# Side-chain swaps in a nanobody against bacterial acylphosphatase

Target, a bacterial acylphosphatase: MSEIRKRIVFYGRVQGVGFRYTAKYLAQSLQLTGWVKNEWDGTVTMEIQGREPMINKLLVGLNQGHFITIEGMDTEEIPLEKESSFTVR

Starting nanobody, numbered sequentially along its chain: QVQLQESGGGLVQAGGSLRLSCAASGRGRYIVKFGWYRQAPGKEREFVATIFEEGIINYADSVKGRFTISRDNAKNTVYLQMNSLKPEDTAVYYCAAKGRLGRPMSVSPSEMDYWGQGTQVTVSS

The two are predicted to dock like this:
């Protein structure tokens, strides 16, 4: 299969650190679609769709952000959706 | 069940290097995160480094730039290359692993599911 979709909940230093905008930038450059949202409990939820190696590149790149530290992730594979962009919610 | 076996500890002069290894056996393919932790006498076990299966790596500030974590998925082995060692790095070093289930909210030792027996690293001045 060429594309997959994941829902990921990120734990760590992930809010107030440019996470969502870094995710959007990386997703656009890696041709990934989906969305990212801050949660009230301090976590970030993302749905991300595309080729798995590109998803992993986005994840590594996010953690290289100057103030971002991903300490944990809950990851679930979910059904594909018809999408053309990556949005910040 | 996952069993972890550390090796590579020992005595080394300040400024020297050691490479720790941790071989995982059993259900290593279900491991989402490996980590190295250390405990000096009279202190709590502390985070050193973690590596996710996706390639995300985190280091404690005290070792950043000096230590490198890596993994060999074919061998189910994780490594810690320790350079520029200091006397304050003296501790028992533990390999740890986290399985797929549960909420991995931090680098805390309490988040890890499996632990090795530890290997002593002693850095003389």
């Amino acid at each position: 299969m060429s594309e997959i979709r994941k829902r990921i909940v990120f734990y760590g230093r992930v809010q107030g650190v440019g996470f969502r905008y870094t995710a959007k930038y990386l997703a656009q450059s890696l041709q990934l679609t989906g969305w990212v949202k801050n949660e009230w409990d301090g976590t970030v939820t993302m749905e991300i769709q595309g080729r798995e190696p590109m998803i992993n590149k986005l994840l590594v790149g996010l953690n290289q952000g100057h103030f971002i530290t991903i300490e944990g992730m809950d990851t679930e594979e979910i059904p594909l959706e018809k999408e053309s962009s990556f949005t910040v919610r | 069940q996952v069993q972890l076996q550390e090796s590579g500890g020992g005595l080394v002069q300040a400024g020297g290097s050691l490479r720790l290894s941790c071989a995982a056996s059993g259900r290593g393919r279900y491991i989402v995160k490996f980590g190295w932790y250390r405990q000096a006498p009279g202190k709590e076990r502390e985070f050193v480094a973690t590596i996710f299966e996706e390639g995300i790596i985190n280091y404690a500030d005290s070792v950043k730039g000096r230590f490198t974590i890596s993994r060999d998925n074919a061998k189910n082995t994780v490594y810690l290359q320790m350079n520029s060692l200091k006397p304050e790095d003296t501790a028992v070093y533990y390999c740890a692993a986290k399985g797929r289930l549960g909420r991995p909210m931090s680098v805390s030792p309490s988040e890890m599911d499996y632990w090795g027996q530890g290997t002593q690293v002693t850095v003389s001045s």

All structures and effects on binding described here were computed, and none was measured in a laboratory.

## Trial 1: G55W

Carrying G55W, the complex appeared far less stable in the prediction than with the starting design, the first incumbent. The binder's G55, in CDR2, had only grazed V60 on a target helix. With tryptophan there, the nanobody could not be placed reliably. Glycine has no side chain and permits unusual backbone angles, so the large ring may have crowded the helix or distorted the loop.

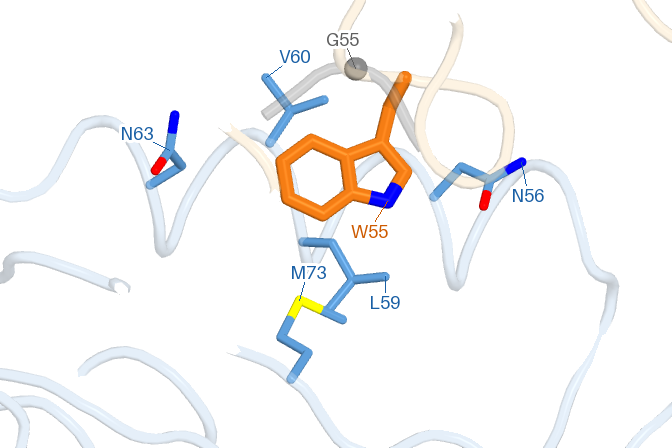
G55W, with the old residue in gray, the new one in orange and target residues N56, L59, V60, N63 and M73 in blue. Here and below, any dashes link polar atoms that lie close in one sampled model; the description keeps to bonds found in a majority of the models.

## Trial 2: N58H

N58H was expected to weaken binding severely. In the incumbent, the side chain of CDR2 residue N58 hydrogen-bonded to the target's N63 and to the backbone of its I70. The histidine variant had no dependable binding position. Histidine can also donate and accept hydrogen bonds, but its ring probably presented those groups in an unsuitable geometry.

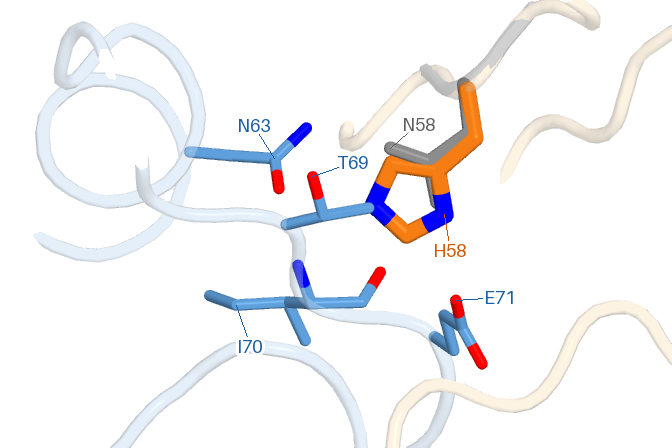
N58H laid onto the earlier design's pose, with target residues N63, T69, I70 and E71.

## Trial 3: N58Q

The N58Q variant showed much poorer predicted binding. Glutamine retained the amide with which asparagine had reached target N63 and I70, yet no convincing complex emerged. Its extra methylene group may have pushed that amide past its partners, as hydrogen bonds depend closely on distance and angle.

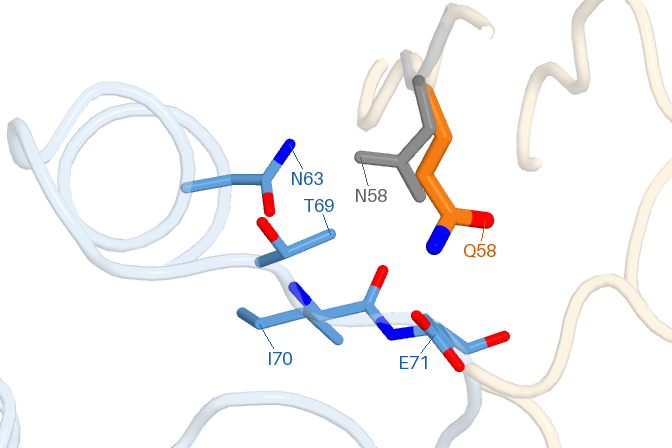
N58Q overlaid on the earlier design's pose, beside target residues N63, T69, I70 and E71.

## Trial 4: P104R

With P104R, the binder was predicted to hold the target more avidly, and this variant became the incumbent. The CDR3 proline had rested against G72 and M73 on a target strand. Arginine still lay against M73, but hydrogen-bonded to its backbone through both main chain and side chain. The arginine's backbone also bonded to target D74, while the neighbouring binder residue R103 gained packing and a salt bridge with D74.

In exchange, the binder's K33 lost its hydrogen bond to the backbone of target E71, and binder residues F52 and V107 stopped packing against that glutamate. The new polar contacts apparently outweighed these losses.

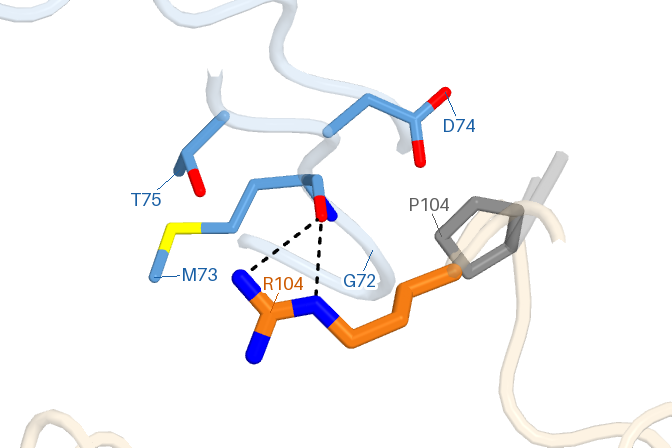
P104R with target residues G72, M73, D74 and T75.

## Trial 5: V107L

The modelled complex between the target and the V107L variant was tighter than the incumbent's, so the swap was carried forward alongside P104R. Valine at this CDR3 position had been left only brushing target E71, whereas leucine packed against it. Being a carbon longer, leucine plausibly closed the gap to the nonpolar stem of the glutamate.

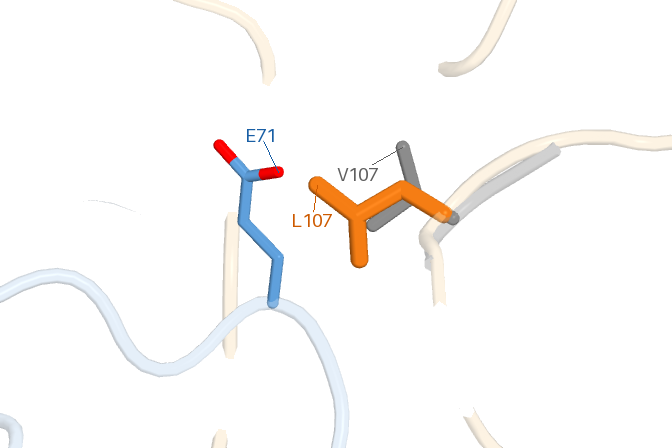
V107L beside target residue E71.

## Trial 6: N58L

The N58L variant, built from the new incumbent, was predicted to be by far the weaker binder. Its placement on the target was uncertain. Leucine resembles asparagine in size and branching, but its side chain cannot hydrogen-bond to target N63 or the I70 backbone, which suggested that shape alone was not enough here.

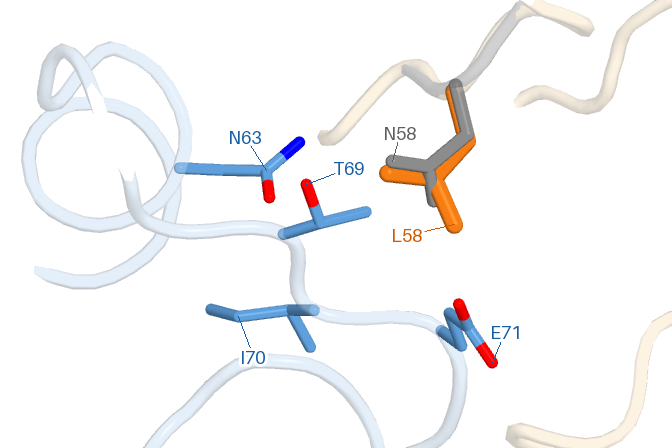
N58L laid onto the earlier design's pose, near target residues N63, T69, I70 and E71.

## Trial 7: E111D

Carrying E111D, the computed complex appeared more stable than the incumbent's. Neither glutamate nor aspartate at this CDR3 position kept up any contact with the target, so the contacts did not explain the gain. Holding the same charge on a shorter side chain might have influenced the loop's shape. The incumbent now carried P104R + V107L + E111D.

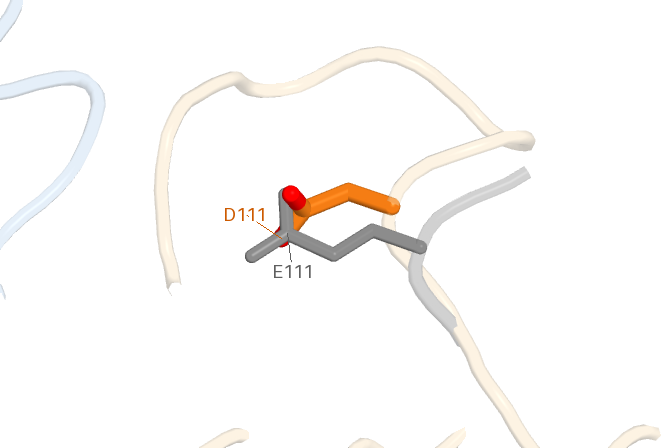
E111D, with no target residue near enough to be drawn.

## Trial 8: E54D

E54D was expected to weaken binding greatly. The binder's E54, in CDR2, had lain against target N56 and L59 on the helix and M73 on the strand. With aspartate, no trustworthy arrangement of the two proteins was found. Glutamate had served as a packing surface here, so preserving its charge probably could not make up for the lost length.

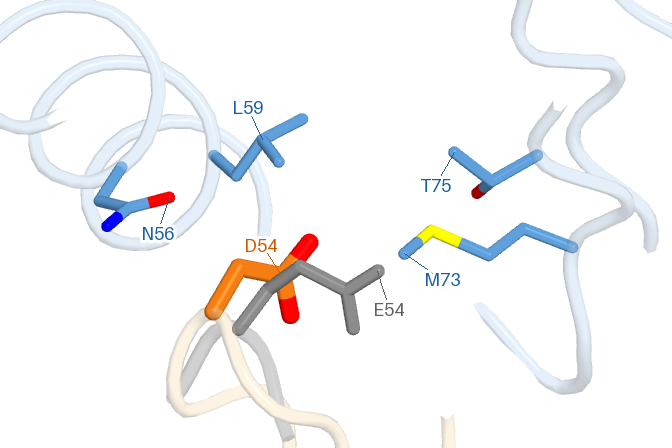
E54D with target residues N56, L59, M73 and T75.

## Trial 9: R104Y

The R104Y variant showed far poorer binding in the prediction. Tyrosine settled against target Y11 and gave up arginine's hydrogen bonds with target M73 and D74, along with the packing on M73. The binder's R103 also lost its salt bridge and packing with D74. The aromatic contact seemed a poor trade for CDR3's hold on the strand.

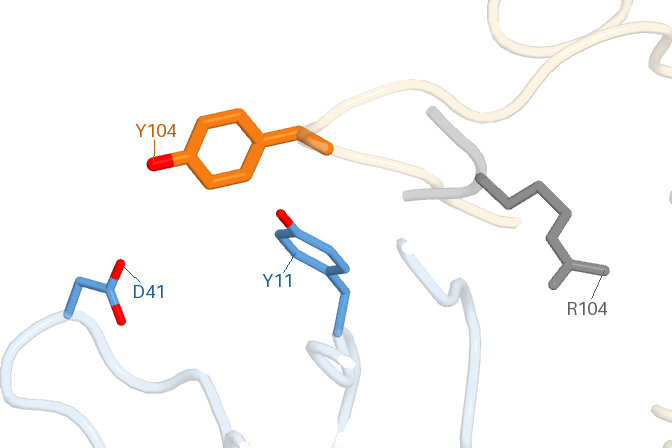
R104Y with the old binder laid onto the new pose, showing target residues Y11 and D41.

## Trial 10: I56H

With I56H, the binder was expected to engage the target much less avidly. In CDR2, I56 had nestled among target L59, N63, I70 and M73, a largely hydrophobic patch where helix meets strand. The variant found no well-defined position. A flat, polar imidazole was probably ill suited to a space that a branched hydrocarbon had filled.

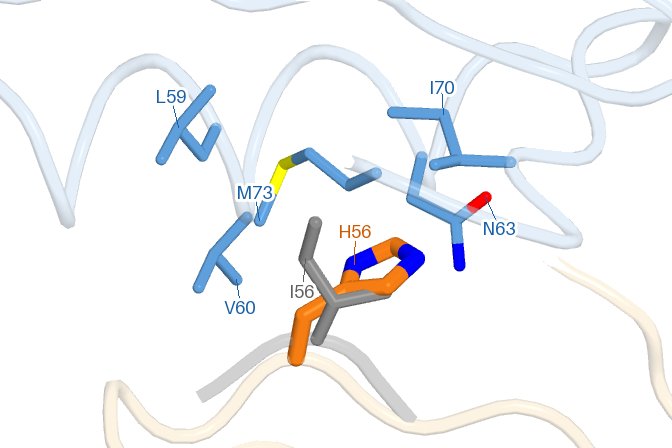
I56H overlaid on the earlier design's pose, among target residues L59, V60, N63, I70 and M73.

## Trial 11: E54T

The complex between the target and the E54T variant was modelled as far less tight than the incumbent's. Threonine kept the contact with target L59 but no longer reached target N56 or M73. Over in CDR3, the binder's R104 also lost its hydrogen bonds to the M73 backbone. Like aspartate, threonine seemed too short, and the effect apparently spread to another loop.

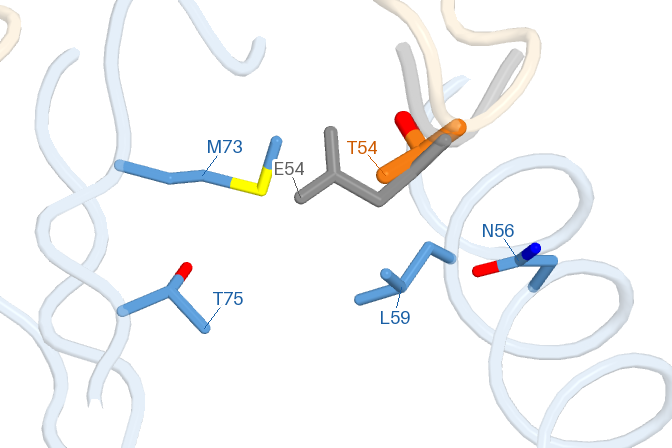
E54T beside target residues N56, L59, M73 and T75.

## Trial 12: G55M

The G55M variant was built from the incumbent and was computed to be much the weaker binder. Where glycine had sat just within reach of target V60, methionine left the binding mode unresolved. Since a flexible chain fared badly too, the trouble with tryptophan probably went beyond its rigid ring.

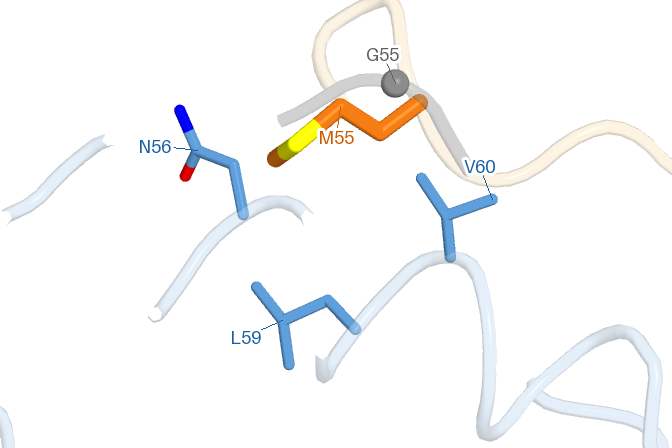
G55M with target residues N56, L59 and V60.

## Trial 13: R104P

Carrying R104P, a return to the starting residue, the predicted complex appeared far less stable than the incumbent's. Proline packed against target M73 and D74 and kept a main-chain hydrogen bond with M73. Missing were the side-chain bond to the M73 backbone and the backbone bond to D74. Proline has no donor in either its ring or its backbone, which likely accounted for the difference.

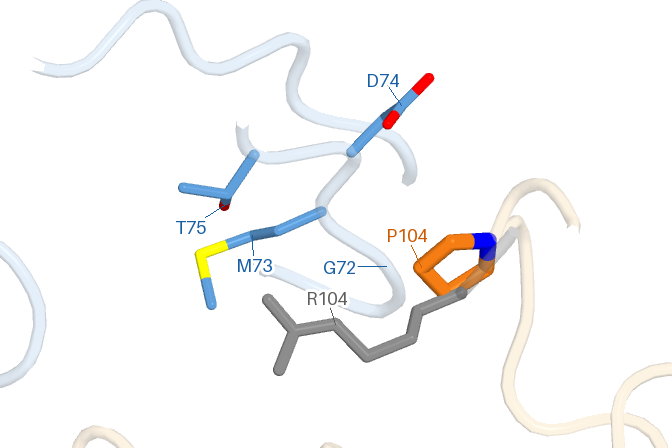
R104P beside target residues G72, M73, D74 and T75.

## Trial 14: N58K

N58K was expected to reduce binding sharply. No credible placement was obtained once lysine replaced the amide that had linked target N63 and I70. Lysine is long, charged and able only to donate hydrogen bonds, so it probably could not reproduce that compact bridge.

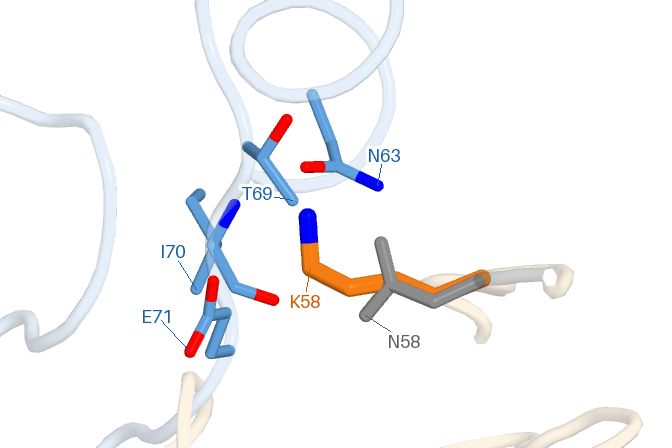
N58K laid onto the earlier design's pose, with target residues N63, T69, I70 and E71.

## Trial 15: R104L

The R104L variant showed much poorer computed binding. Leucine preserved the main-chain hydrogen bonds with target M73 and D74, but lost the side-chain bond to M73 and the packing against it. The binder's E54 also slipped off M73. Backbone pairing alone therefore seemed insufficient at this position.

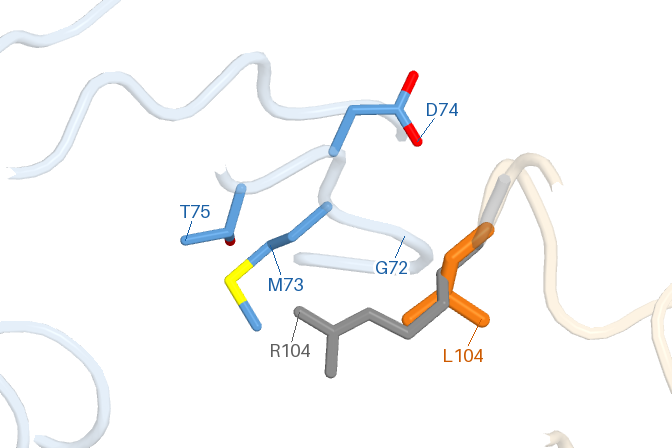
R104L with target residues G72, M73, D74 and T75.

## Trial 16: G55I

With G55I, the binder was predicted to grip the target far less avidly. Isoleucine, replacing the glycine near target V60, gave no reliable complex. Aromatic, flexible and branched side chains had now all fared badly here, consistent with either a lack of room or a backbone shape that needed glycine.

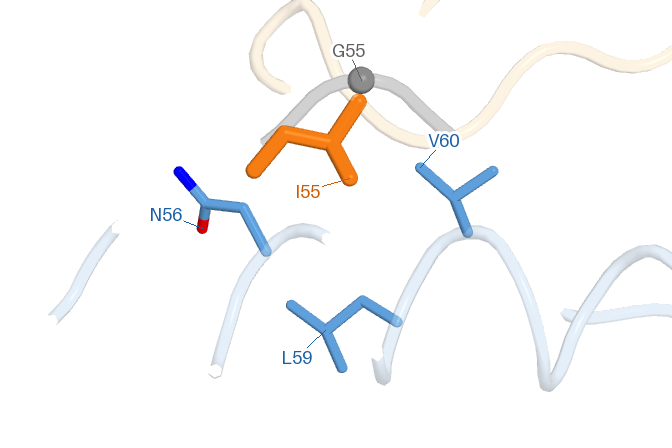
G55I beside target residues N56, L59 and V60.

## Trial 17: N58T

The complex between the target and the N58T variant was predicted to be much looser than the incumbent's, and its geometry remained unsettled. Threonine is polar, but its hydroxyl sits close to the backbone and probably could not span target N63 and I70 as asparagine's amide had.

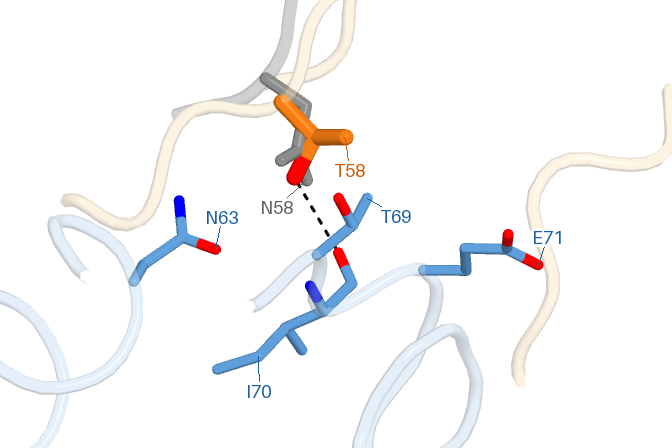
N58T overlaid on the earlier design's pose, near target residues N63, T69, I70 and E71.

## Trial 18: R104N

The R104N variant was predicted to be neither appreciably stronger nor weaker than the incumbent, which stayed in place. Asparagine reproduced arginine's contacts: main-chain hydrogen bonds with target M73 and D74, packing against M73, and a side-chain bond to the M73 backbone. This suggested that length and positive charge mattered less than a suitably placed donor, which proline and leucine lacked and tyrosine did not bring to M73.

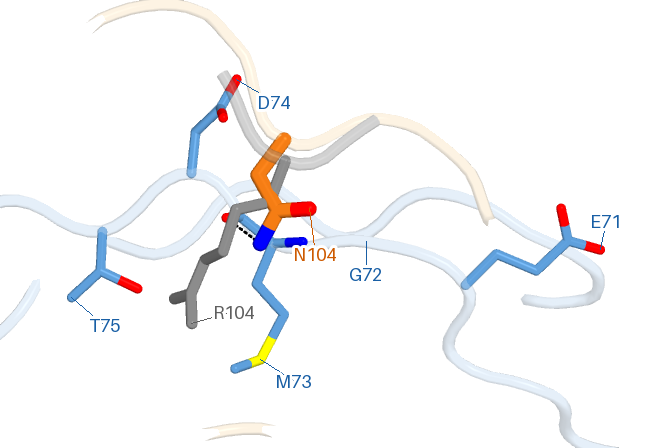
R104N with target residues E71, G72, M73, D74 and T75.

## The resulting design

The best design overall was P104R + V107L + E111D. It was predicted to bind far better than the starting nanobody, with a confidently modelled interface.

Its sequence: QVQLQESGGGLVQAGGSLRLSCAASGRGRYIVKFGWYRQAPGKEREFVATIFEEGIINYADSVKGRFTISRDNAKNTVYLQMNSLKPEDTAVYYCAAKGRLGRRMSLSPSDMDYWGQGTQVTVSS

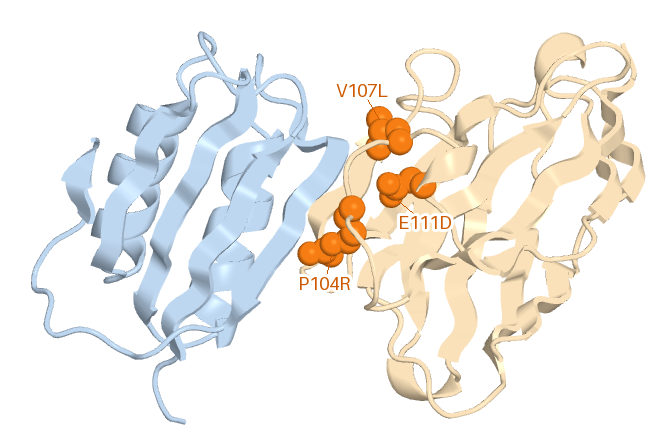
The whole final complex, with the target in pale blue, the binder in pale orange and the side chains of P104R + V107L + E111D as orange spheres.

## What this target wants from a binder

The predictions favored a CDR2 fitted closely to the junction of the target's helix and strand. Binder F52 covered target G72 and M73, binder I56 supplied a branched hydrophobic group around target L59, I70 and M73, and binder E54 had the length to span target N56, L59 and M73. Asparagine was favored at binder position 58, bridging target N63 and I70, while the backbone of binder I57 also bonded to N63. Glycine was preferred at position 55, although only sizeable replacements were tried.

In CDR3, they favored arginine or asparagine at 104, donating a hydrogen bond to the target's M73 backbone. Beside it, binder R103 paired with target D74 and hydrogen-bonded to target Y11, against which binder M105 packed. Leucine was preferred to valine at 107, where it reached target E71, and aspartate to glutamate at 111, for reasons the contacts left open.

The swaps to avoid, according to the predictions, were those that shortened binder residue 54, added bulk at 55, put a polar ring at 56, replaced the asparagine at 58, or removed the side-chain hydrogen bond between 104 and the target strand.